The target was a histidine kinase from Sphingomonas, represented by a sequence that may cover a single domain of the protein. Its binding site was a largely nonpolar helical surface, bordered by polar residues and a phenylalanine-bearing loop.

The target sequence was: MPTVITDEQAAVMREQLAAYERQKAYEAALARHQLYLALLPLVNSDHFIAIHQQLSAIRSDGPKNDSFFGVSLEAIYQGMTSMGVQVANWVEPVAPTPATPEAEATDVVASA

The starting design was a helical minibinder of 75 residues: SRETEKVRELAEEYGIDPDESRDKANEHRREVVRASFNADDVLEVQAKYGLTAEQFLVIYMFIMAMALDAVAEQN

Predicted complex (target, then binder):
């Protein structure tokens, strides 16, 4: 298909794509936010903390790199650590700002 | 078994069936452990198996507890 897009049309399309991408990123961040809100009381629970501490001790004193249930102890420990870190460091998402109405803010009224 | 009993208590506190969760832990442990490294993979596993976030973590905690119990029995 031949292209009939002007430079101005290309700029509008890029801005529309950027706005779409910002909205999709926000929706993904919101899904992560809901996940972290649900996980927060569990990763702070005595059970989670105790199991995490015991896995850490096993890494030091028990068989190394053994697979249990088809996964390594190291992978299990690191996954647990990762979930705790992700919950502790999450940031509540902010809805994207609408595109700036620059044309409406300029001298439309005063200019002739 | 001691660690798995603690996870059963947690599951019951959240109204989660501990036997079902342990069965999923046995069945899906590789996929669950792999997903734990980022939230998007957790969300994907949740969607695949119809899990809440609490159910996912309880399943993960069963995986960890069973591994701890297995190591303790070997020593």
């Amino acid at each position: 298909m031949p292209t009939v897009i002007t430079d101005e049309q290309a700029a509008v399309m890029r801005e529309q794509l950027a706005a779409y991408e910002r909205q999709k990123a926000y929706e993904a961040a919101l899904a992560r936010h809901q996940l972290y809100l649900a996980l927060l009381p569990l990763v702070n629970s005595d059970h989670f903390i105790a199991i995490h501490q015991q896995l850490s001790a096993i890494r030091s004193d028990g068989p190394k790199n053994d697979s249990f249930f088809g996964v390594s102890l190291e992978a299990i420990y690191q996954g647990m650590t990762s979930m705790g870190v992700q919950v502790a460091n999450w940031v509540e998402p902010v809805a994207p700002t609408p595109a700036t109405p620059e044309a409406e803010a300029t001298d439309v009224v005063a200019s002739a | 078994s001691r660690e798995t009993e603690k996870v059963r208590e947690l599951a019951e506190e959240y109204g989660i069936d501990p036997d079902e969760s342990r069965d999923k832990a046995n069945e899906h442990r590789r996929e669950v452990v792999r997903a734990s490294f980022n939230a998007d993979d957790v969300l994907e596993v949740q969607a695949k198996y119809g899990l809440t976030a609490e159910q996912f973590l309880v399943i993960y905690m069963f995986i960890m507890a069973m591994a701890l119990d297995a190591v303790a029995e070997q020593n």

All structures and binding changes described here were computed by a model, not measured. Each mutant was compared with the parent sequence, meaning the best design available at that point, and every edit was made on the binder.

The edit F37Y added a hydroxyl to a helix 2 phenylalanine that lay against target Q78 and G79 and made backbone hydrogen bonds to S82 and Q86. According to the model, it probably left recognition of the target intact, and the parent sequence was kept. The tyrosine preserved those contacts and hydrogen bonded to the backbone of target A75. Binder Y60 gained packing against target I76, but binder S36 lost its backbone bond to target Q86, so the gains and the loss may have cancelled.

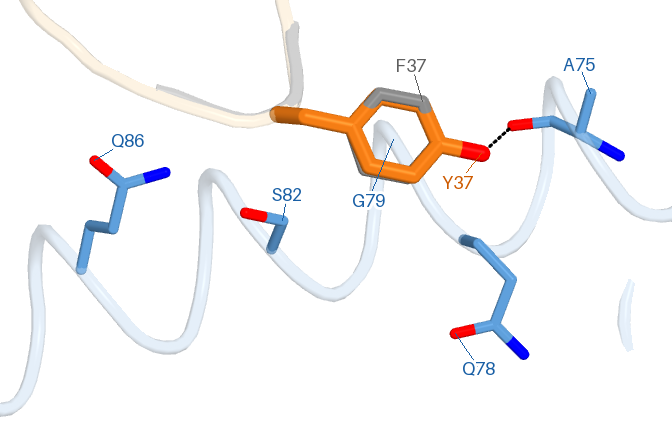
F37Y is shown with the old side chain in gray, the new one in orange, and target A75, Q78, G79, S82 and Q86 in blue. Dashes in these pictures mark polar contacts in a single prediction; the description keeps to bonds found in a majority of the models.

In helix 4, A67V enlarged an alanine that only grazed target F68, L73 and I76. Predicted affinity fell far below that of the parent sequence, and the edit was discarded. The mutant could not be placed reliably on the target. In this sequence context there may have been too little room for a branched side chain.

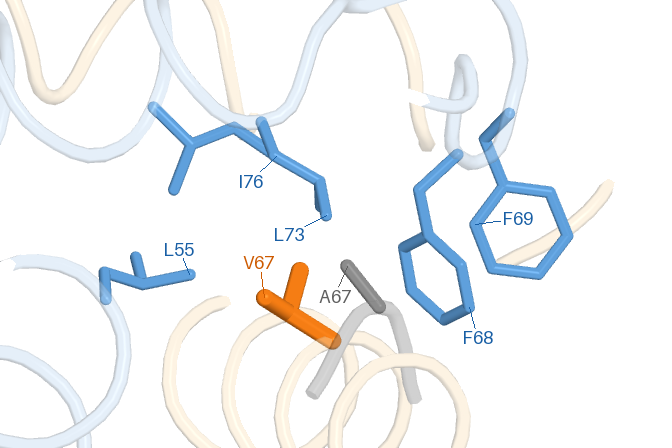
A67V is shown among target L55, F68, F69, L73 and I76.

One turn further along, V71G removed a side chain that rested on target I58. The result was a much worse predicted binder, with no dependable bound arrangement, and it was not retained. The position may require the particular shape of valine, and glycine could also have loosened the end of the helix.

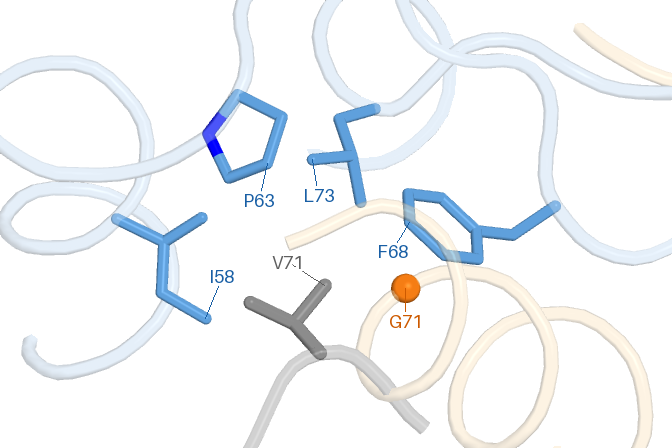
V71G is overlaid on the parent pose near target I58, P63, F68 and L73.

The edit Q74I put a nonpolar residue near the C-terminus of helix 4, where glutamine had made no consistent contact with the target. It was expected to weaken binding greatly and was set aside. No credible complex emerged, and the contacts of the original residue did not explain so large an effect.

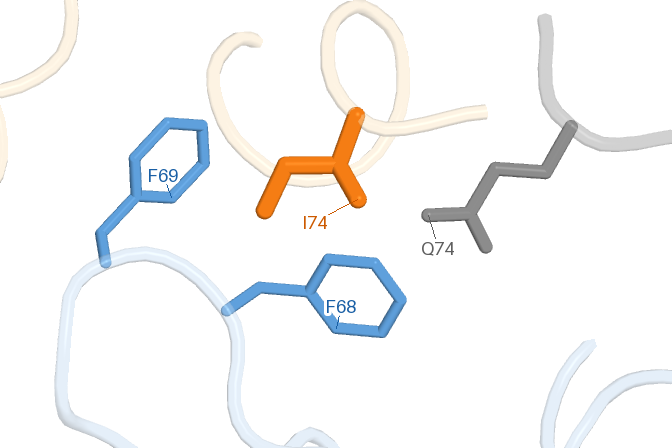
Q74I is overlaid on the parent pose beside target F68 and F69.

Earlier in helix 4, L57G replaced a leucine seated among target L39, L42, F48 and M83. In the model, this probably impaired recognition severely, and the leucine was kept. The binding mode of the mutant was uncertain. Glycine would leave this hydrophobic patch unfilled while making the helix more flexible, and either effect could have contributed.

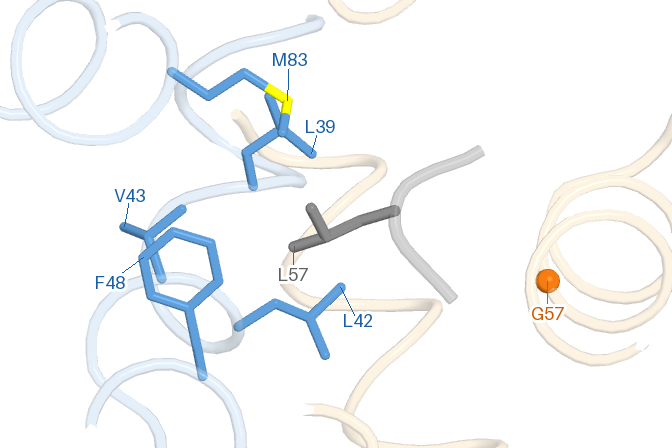
L57G is superimposed on the parent pose with target L39, L42, V43, F48 and M83.

In helix 1, V7L lengthened a side chain that made only marginal contact with target I51. Computed affinity diminished, so the parent sequence stood. The leucine merely brushed target H47 and I51. Although binder Q74 gained a hydrogen bond to target N65, binder S36 lost its contacts with target M83 and Q86, and binder L68 parted from target I58. The extra bulk may have disturbed the seating of the other helices without adding useful packing of its own.

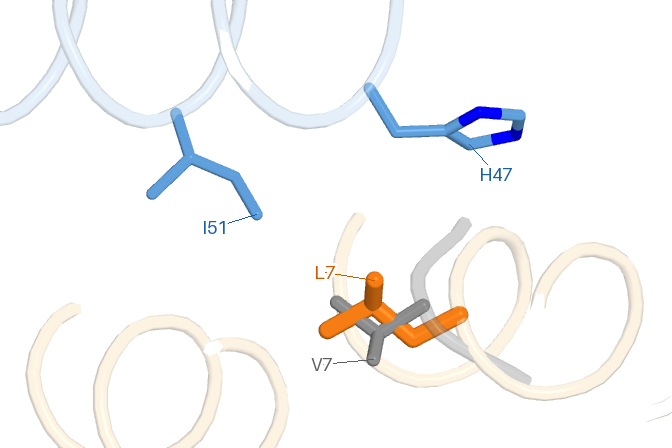
V7L is shown next to target H47 and I51.

The edit Y60R exchanged a helix 4 tyrosine that lay across target G79, M80 and M83 and hydrogen bonded to the backbone of I76 and M80. This gave a far poorer binder in the predictions and was rejected. No trustworthy pose was obtained. Arginine can donate hydrogen bonds, but it probably could not reproduce the fit of the ring, and its charge would be costly to bury among methionines.

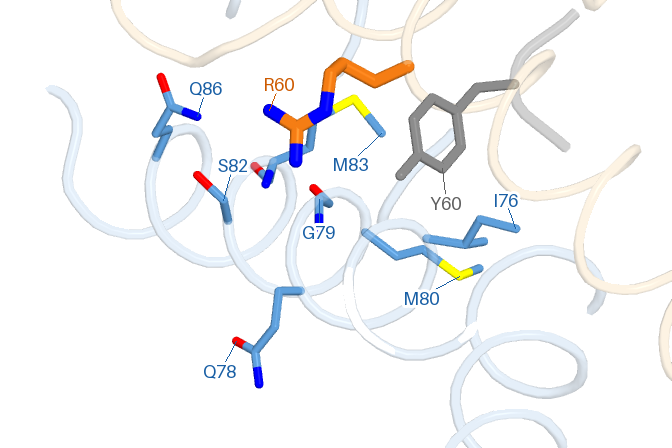
Y60R is overlaid on the parent pose with target residues including I76, G79, M80 and M83.

With V71I, the helix 4 valine that contacted target I58 grew by one carbon. Binding was expected to weaken sharply, and valine remained. The model again failed to settle on a complex. Since both glycine and isoleucine fared badly, the position appeared to need a close match in size and shape, which hydrophobicity alone did not supply.

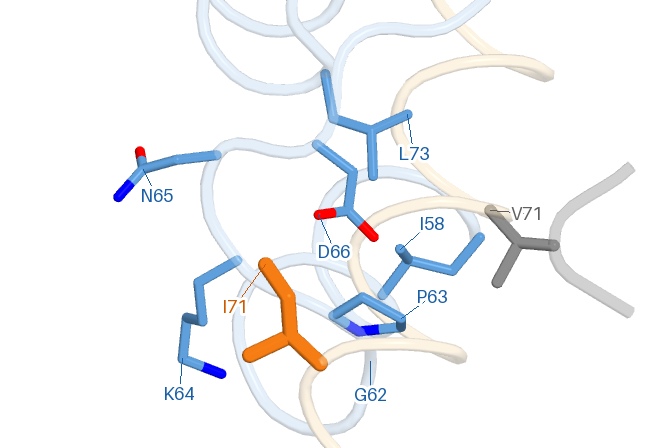
V71I is superimposed on the parent pose near target residues including I58, P63, N65 and L73.

The same substitution in helix 3, V42I, altered a valine that touched target L35. The model indicated that it probably enhanced recognition, and this mutant became the parent sequence. Isoleucine kept the contact with L35 and also reached target M83. The added carbon probably filled space between these nonpolar side chains while preserving the branched shape of valine.

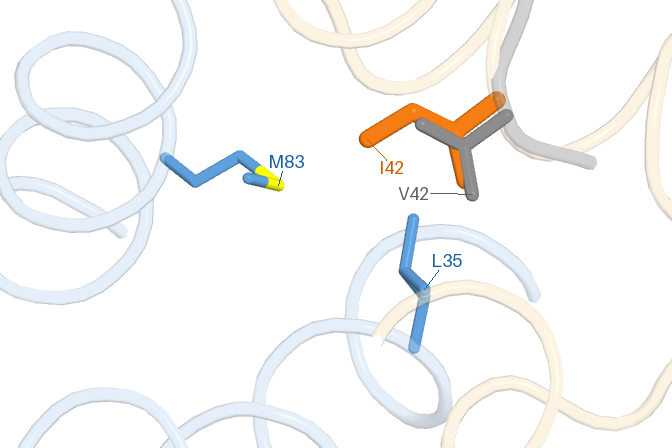
V42I is shown with target L35 and M83.

On the parent sequence carrying I42, L10V shortened a helix 1 leucine that lay against target L42 and H47. Modelled affinity dropped steeply, and the edit was not carried forward. The mutant had no well-defined bound position. Valine may have been too short to reach these residues, and it is also less favorable than leucine within a helix.

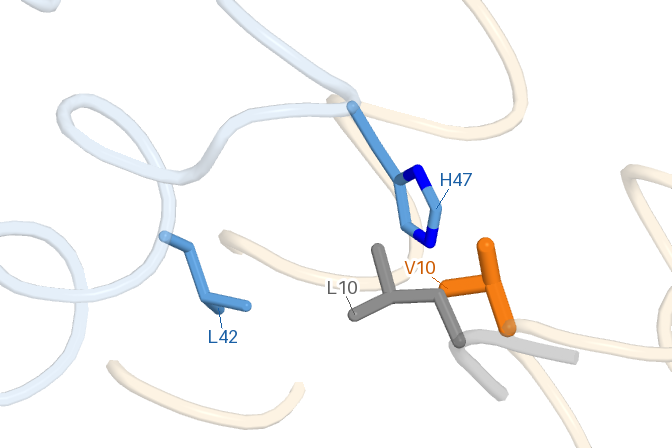
L10V is overlaid on the parent pose beside target L42 and H47.

Near the start of helix 4, A53Y introduced an aromatic ring where alanine had met target L39. The prediction was a much worse binder, and alanine was retained. No reliable complex was available to inspect, but a gap already bridged by a methyl group plausibly had no room for tyrosine.

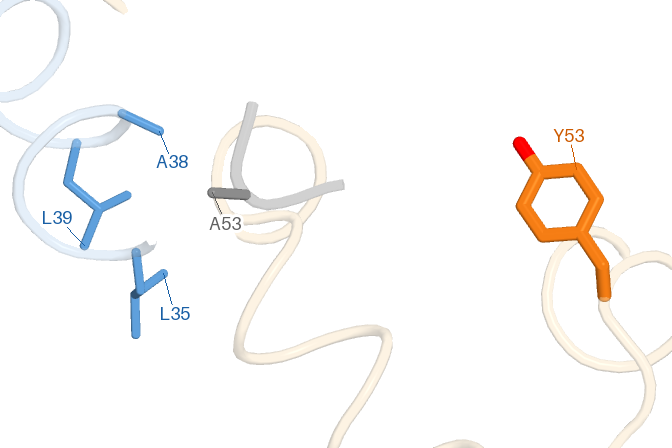
A53Y is superimposed on the parent pose with target L35, A38 and L39.

The edit M66L changed a helix 4 methionine that leaned on F69 in the target loop. It was expected to weaken binding substantially and was dropped. The placement of the mutant was unresolved. One possibility is that the flexible, unbranched methionine adapted to the aromatic ring in a way that leucine could not, despite their similar size.

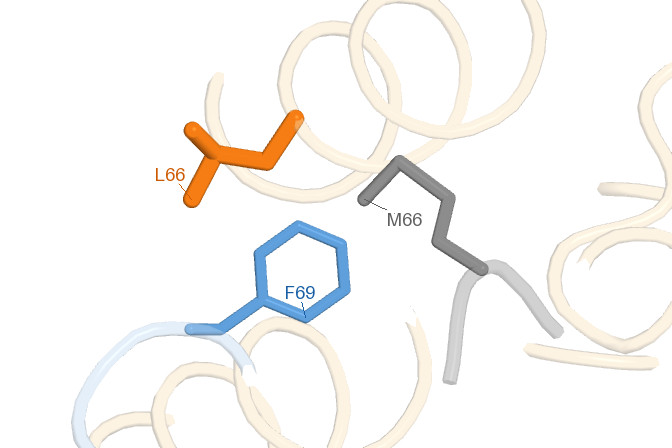
M66L is overlaid on the parent pose next to target F69.

In the middle of helix 4, M64A truncated a methionine surrounded by target I51, L55, I76 and M80. By the model's account, this probably enhanced recognition, and the edit joined V42I in the parent sequence. Alanine only skimmed those same residues. Elsewhere, binder V71 gained contact with target L73, and binder F37 exchanged its backbone hydrogen bond to target S82 for packing. Methionine may have crowded the interface despite its many contacts, so that its removal let the helix settle more comfortably.

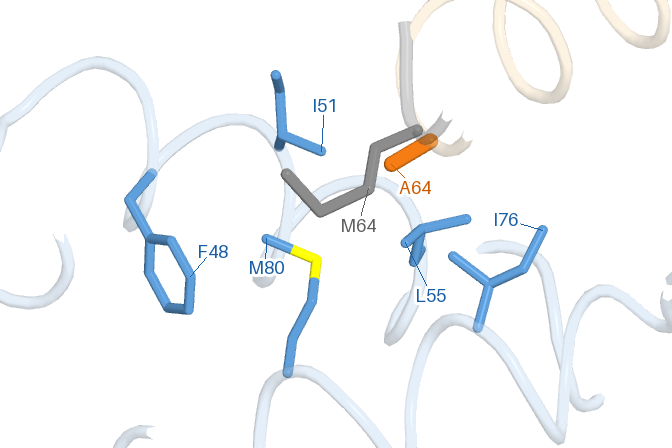
M64A is shown among target F48, I51, L55, I76 and M80.

The edit A67V was then made alongside I42 and A64, in a parent sequence whose A67 touched target F69. Predicted affinity was retained, and the parent sequence did not change. Valine nestled against target F68, L73 and I76, while binder M61 gained contact with target I51 and binder V71 lost target L73. The contrast with the earlier A67V mutant showed a dependence on context. Space freed at position 64, one helical turn away, was a plausible cause, although the two backgrounds also differed at position 42.

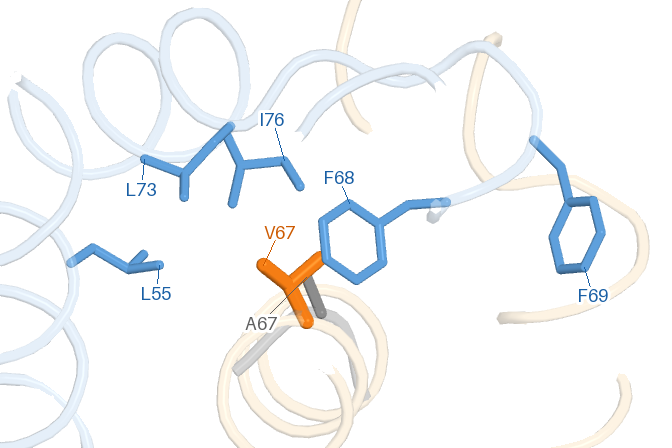
A67V is shown with target L55, F68, F69, L73 and I76.

In the same background, F37Y modified the helix 2 ring, which now contacted target Q78, G79 and S82. The prediction was essentially no change in binding, so phenylalanine stayed. Tyrosine again hydrogen bonded to the backbone of target A75 and made backbone hydrogen bonds to S82 and Q86, but binder A67 and V71 lost their respective contacts with target F69 and F68. In neither background did the hydroxyl seem to bring a net benefit, perhaps because a polar group must give up bonds to water to form one at an interface.

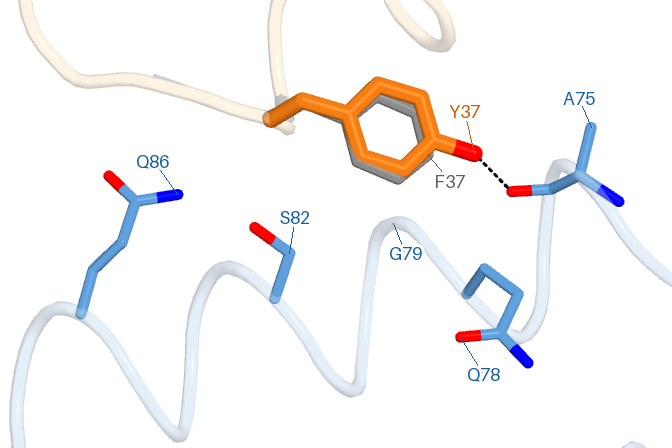
F37Y is shown beside target A75, Q78, G79, S82 and Q86.

The edit A67S added a hydroxyl to the helix 4 alanine adjoining target F69. It was expected to leave binding about the same and was not adopted. Serine made only light contact with target F68, L73 and I76. Binder E3 gained packing against target Q54 and binder K6 a backbone hydrogen bond to target H47, whereas binder V71 lost target L73. Alanine, serine and valine thus behaved alike in this background, suggesting that packing at position 67 contributed little.

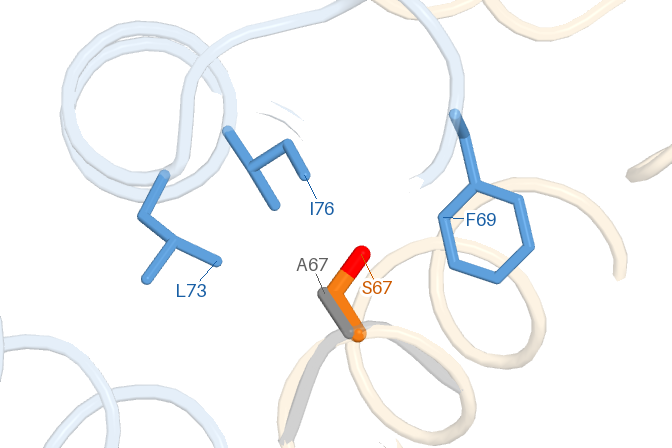
A67S is shown near target F69, L73 and I76.

In helix 3, D40Q replaced an aspartate that formed a salt bridge with target R32. According to the model, it probably impaired recognition greatly, and the aspartate was kept. Glutamine found no stable partner and the binder shifted on the target, with binder R29 losing target V71 and binder S36 and F37 losing their contacts with target S82. The charge pair probably helped to hold the binder in register, a role that a neutral amide could not fill.

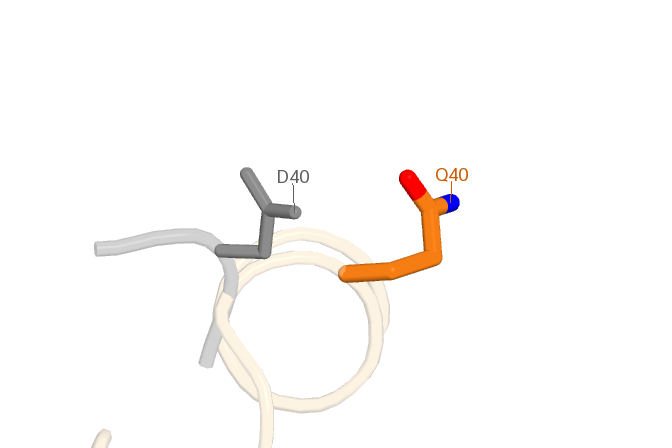
D40Q is shown with the parent binder overlaid on the mutant pose and no target residue near enough to be drawn.

The best design overall combined V42I and M64A. It had a confidently modelled interface and was predicted to bind far better than the starting design.

Its sequence was: SRETEKVRELAEEYGIDPDESRDKANEHRREVVRASFNADDILEVQAKYGLTAEQFLVIYMFIAAMALDAVAEQN

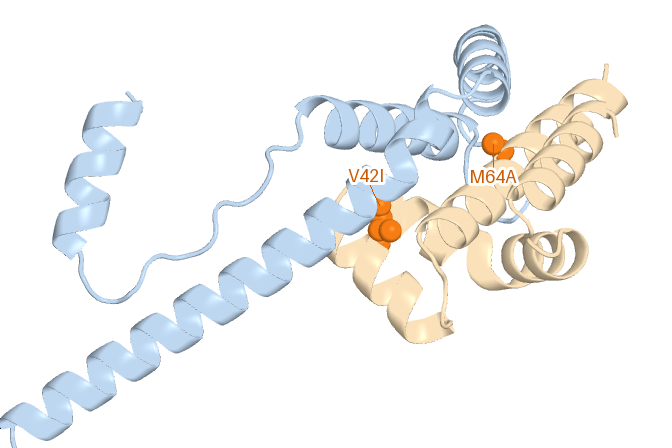
The whole final complex is shown with the target in pale blue, the binder in pale orange, and the changed side chains I42 and A64 as orange spheres.

Taken together, the predictions favored a binder whose nonpolar side chains were closely matched in size to the target surface. Helix 4 carried the center of the interface, with leucine at 57 filling the patch around target L39, L42, F48 and M83, and tyrosine at 60 combining ring packing with a hydrogen bond to the target backbone. Methionine was preferred at 66, against target F69, and valine at 71, against target I58, F68 and L73. The flanking helices contributed leucine at 10, isoleucine at 42 to span target L35 and M83, and aspartate at 40 to pair with target R32.

The predictions also favored keeping some binder positions small, with alanine preferred to tyrosine at 53 and to methionine at 64, and valine to leucine at 7. Position 37 accepted either phenylalanine or tyrosine, and position 67 accepted alanine, serine or valine once I42 and A64 were present. The changes to avoid were glycine at helical packing positions, a positive charge in place of Y60, loss of the negative charge at 40 and, for reasons the contacts did not reveal, isoleucine in place of Q74. Even conservative nonpolar exchanges at 10, 66 and 71 carried large predicted costs.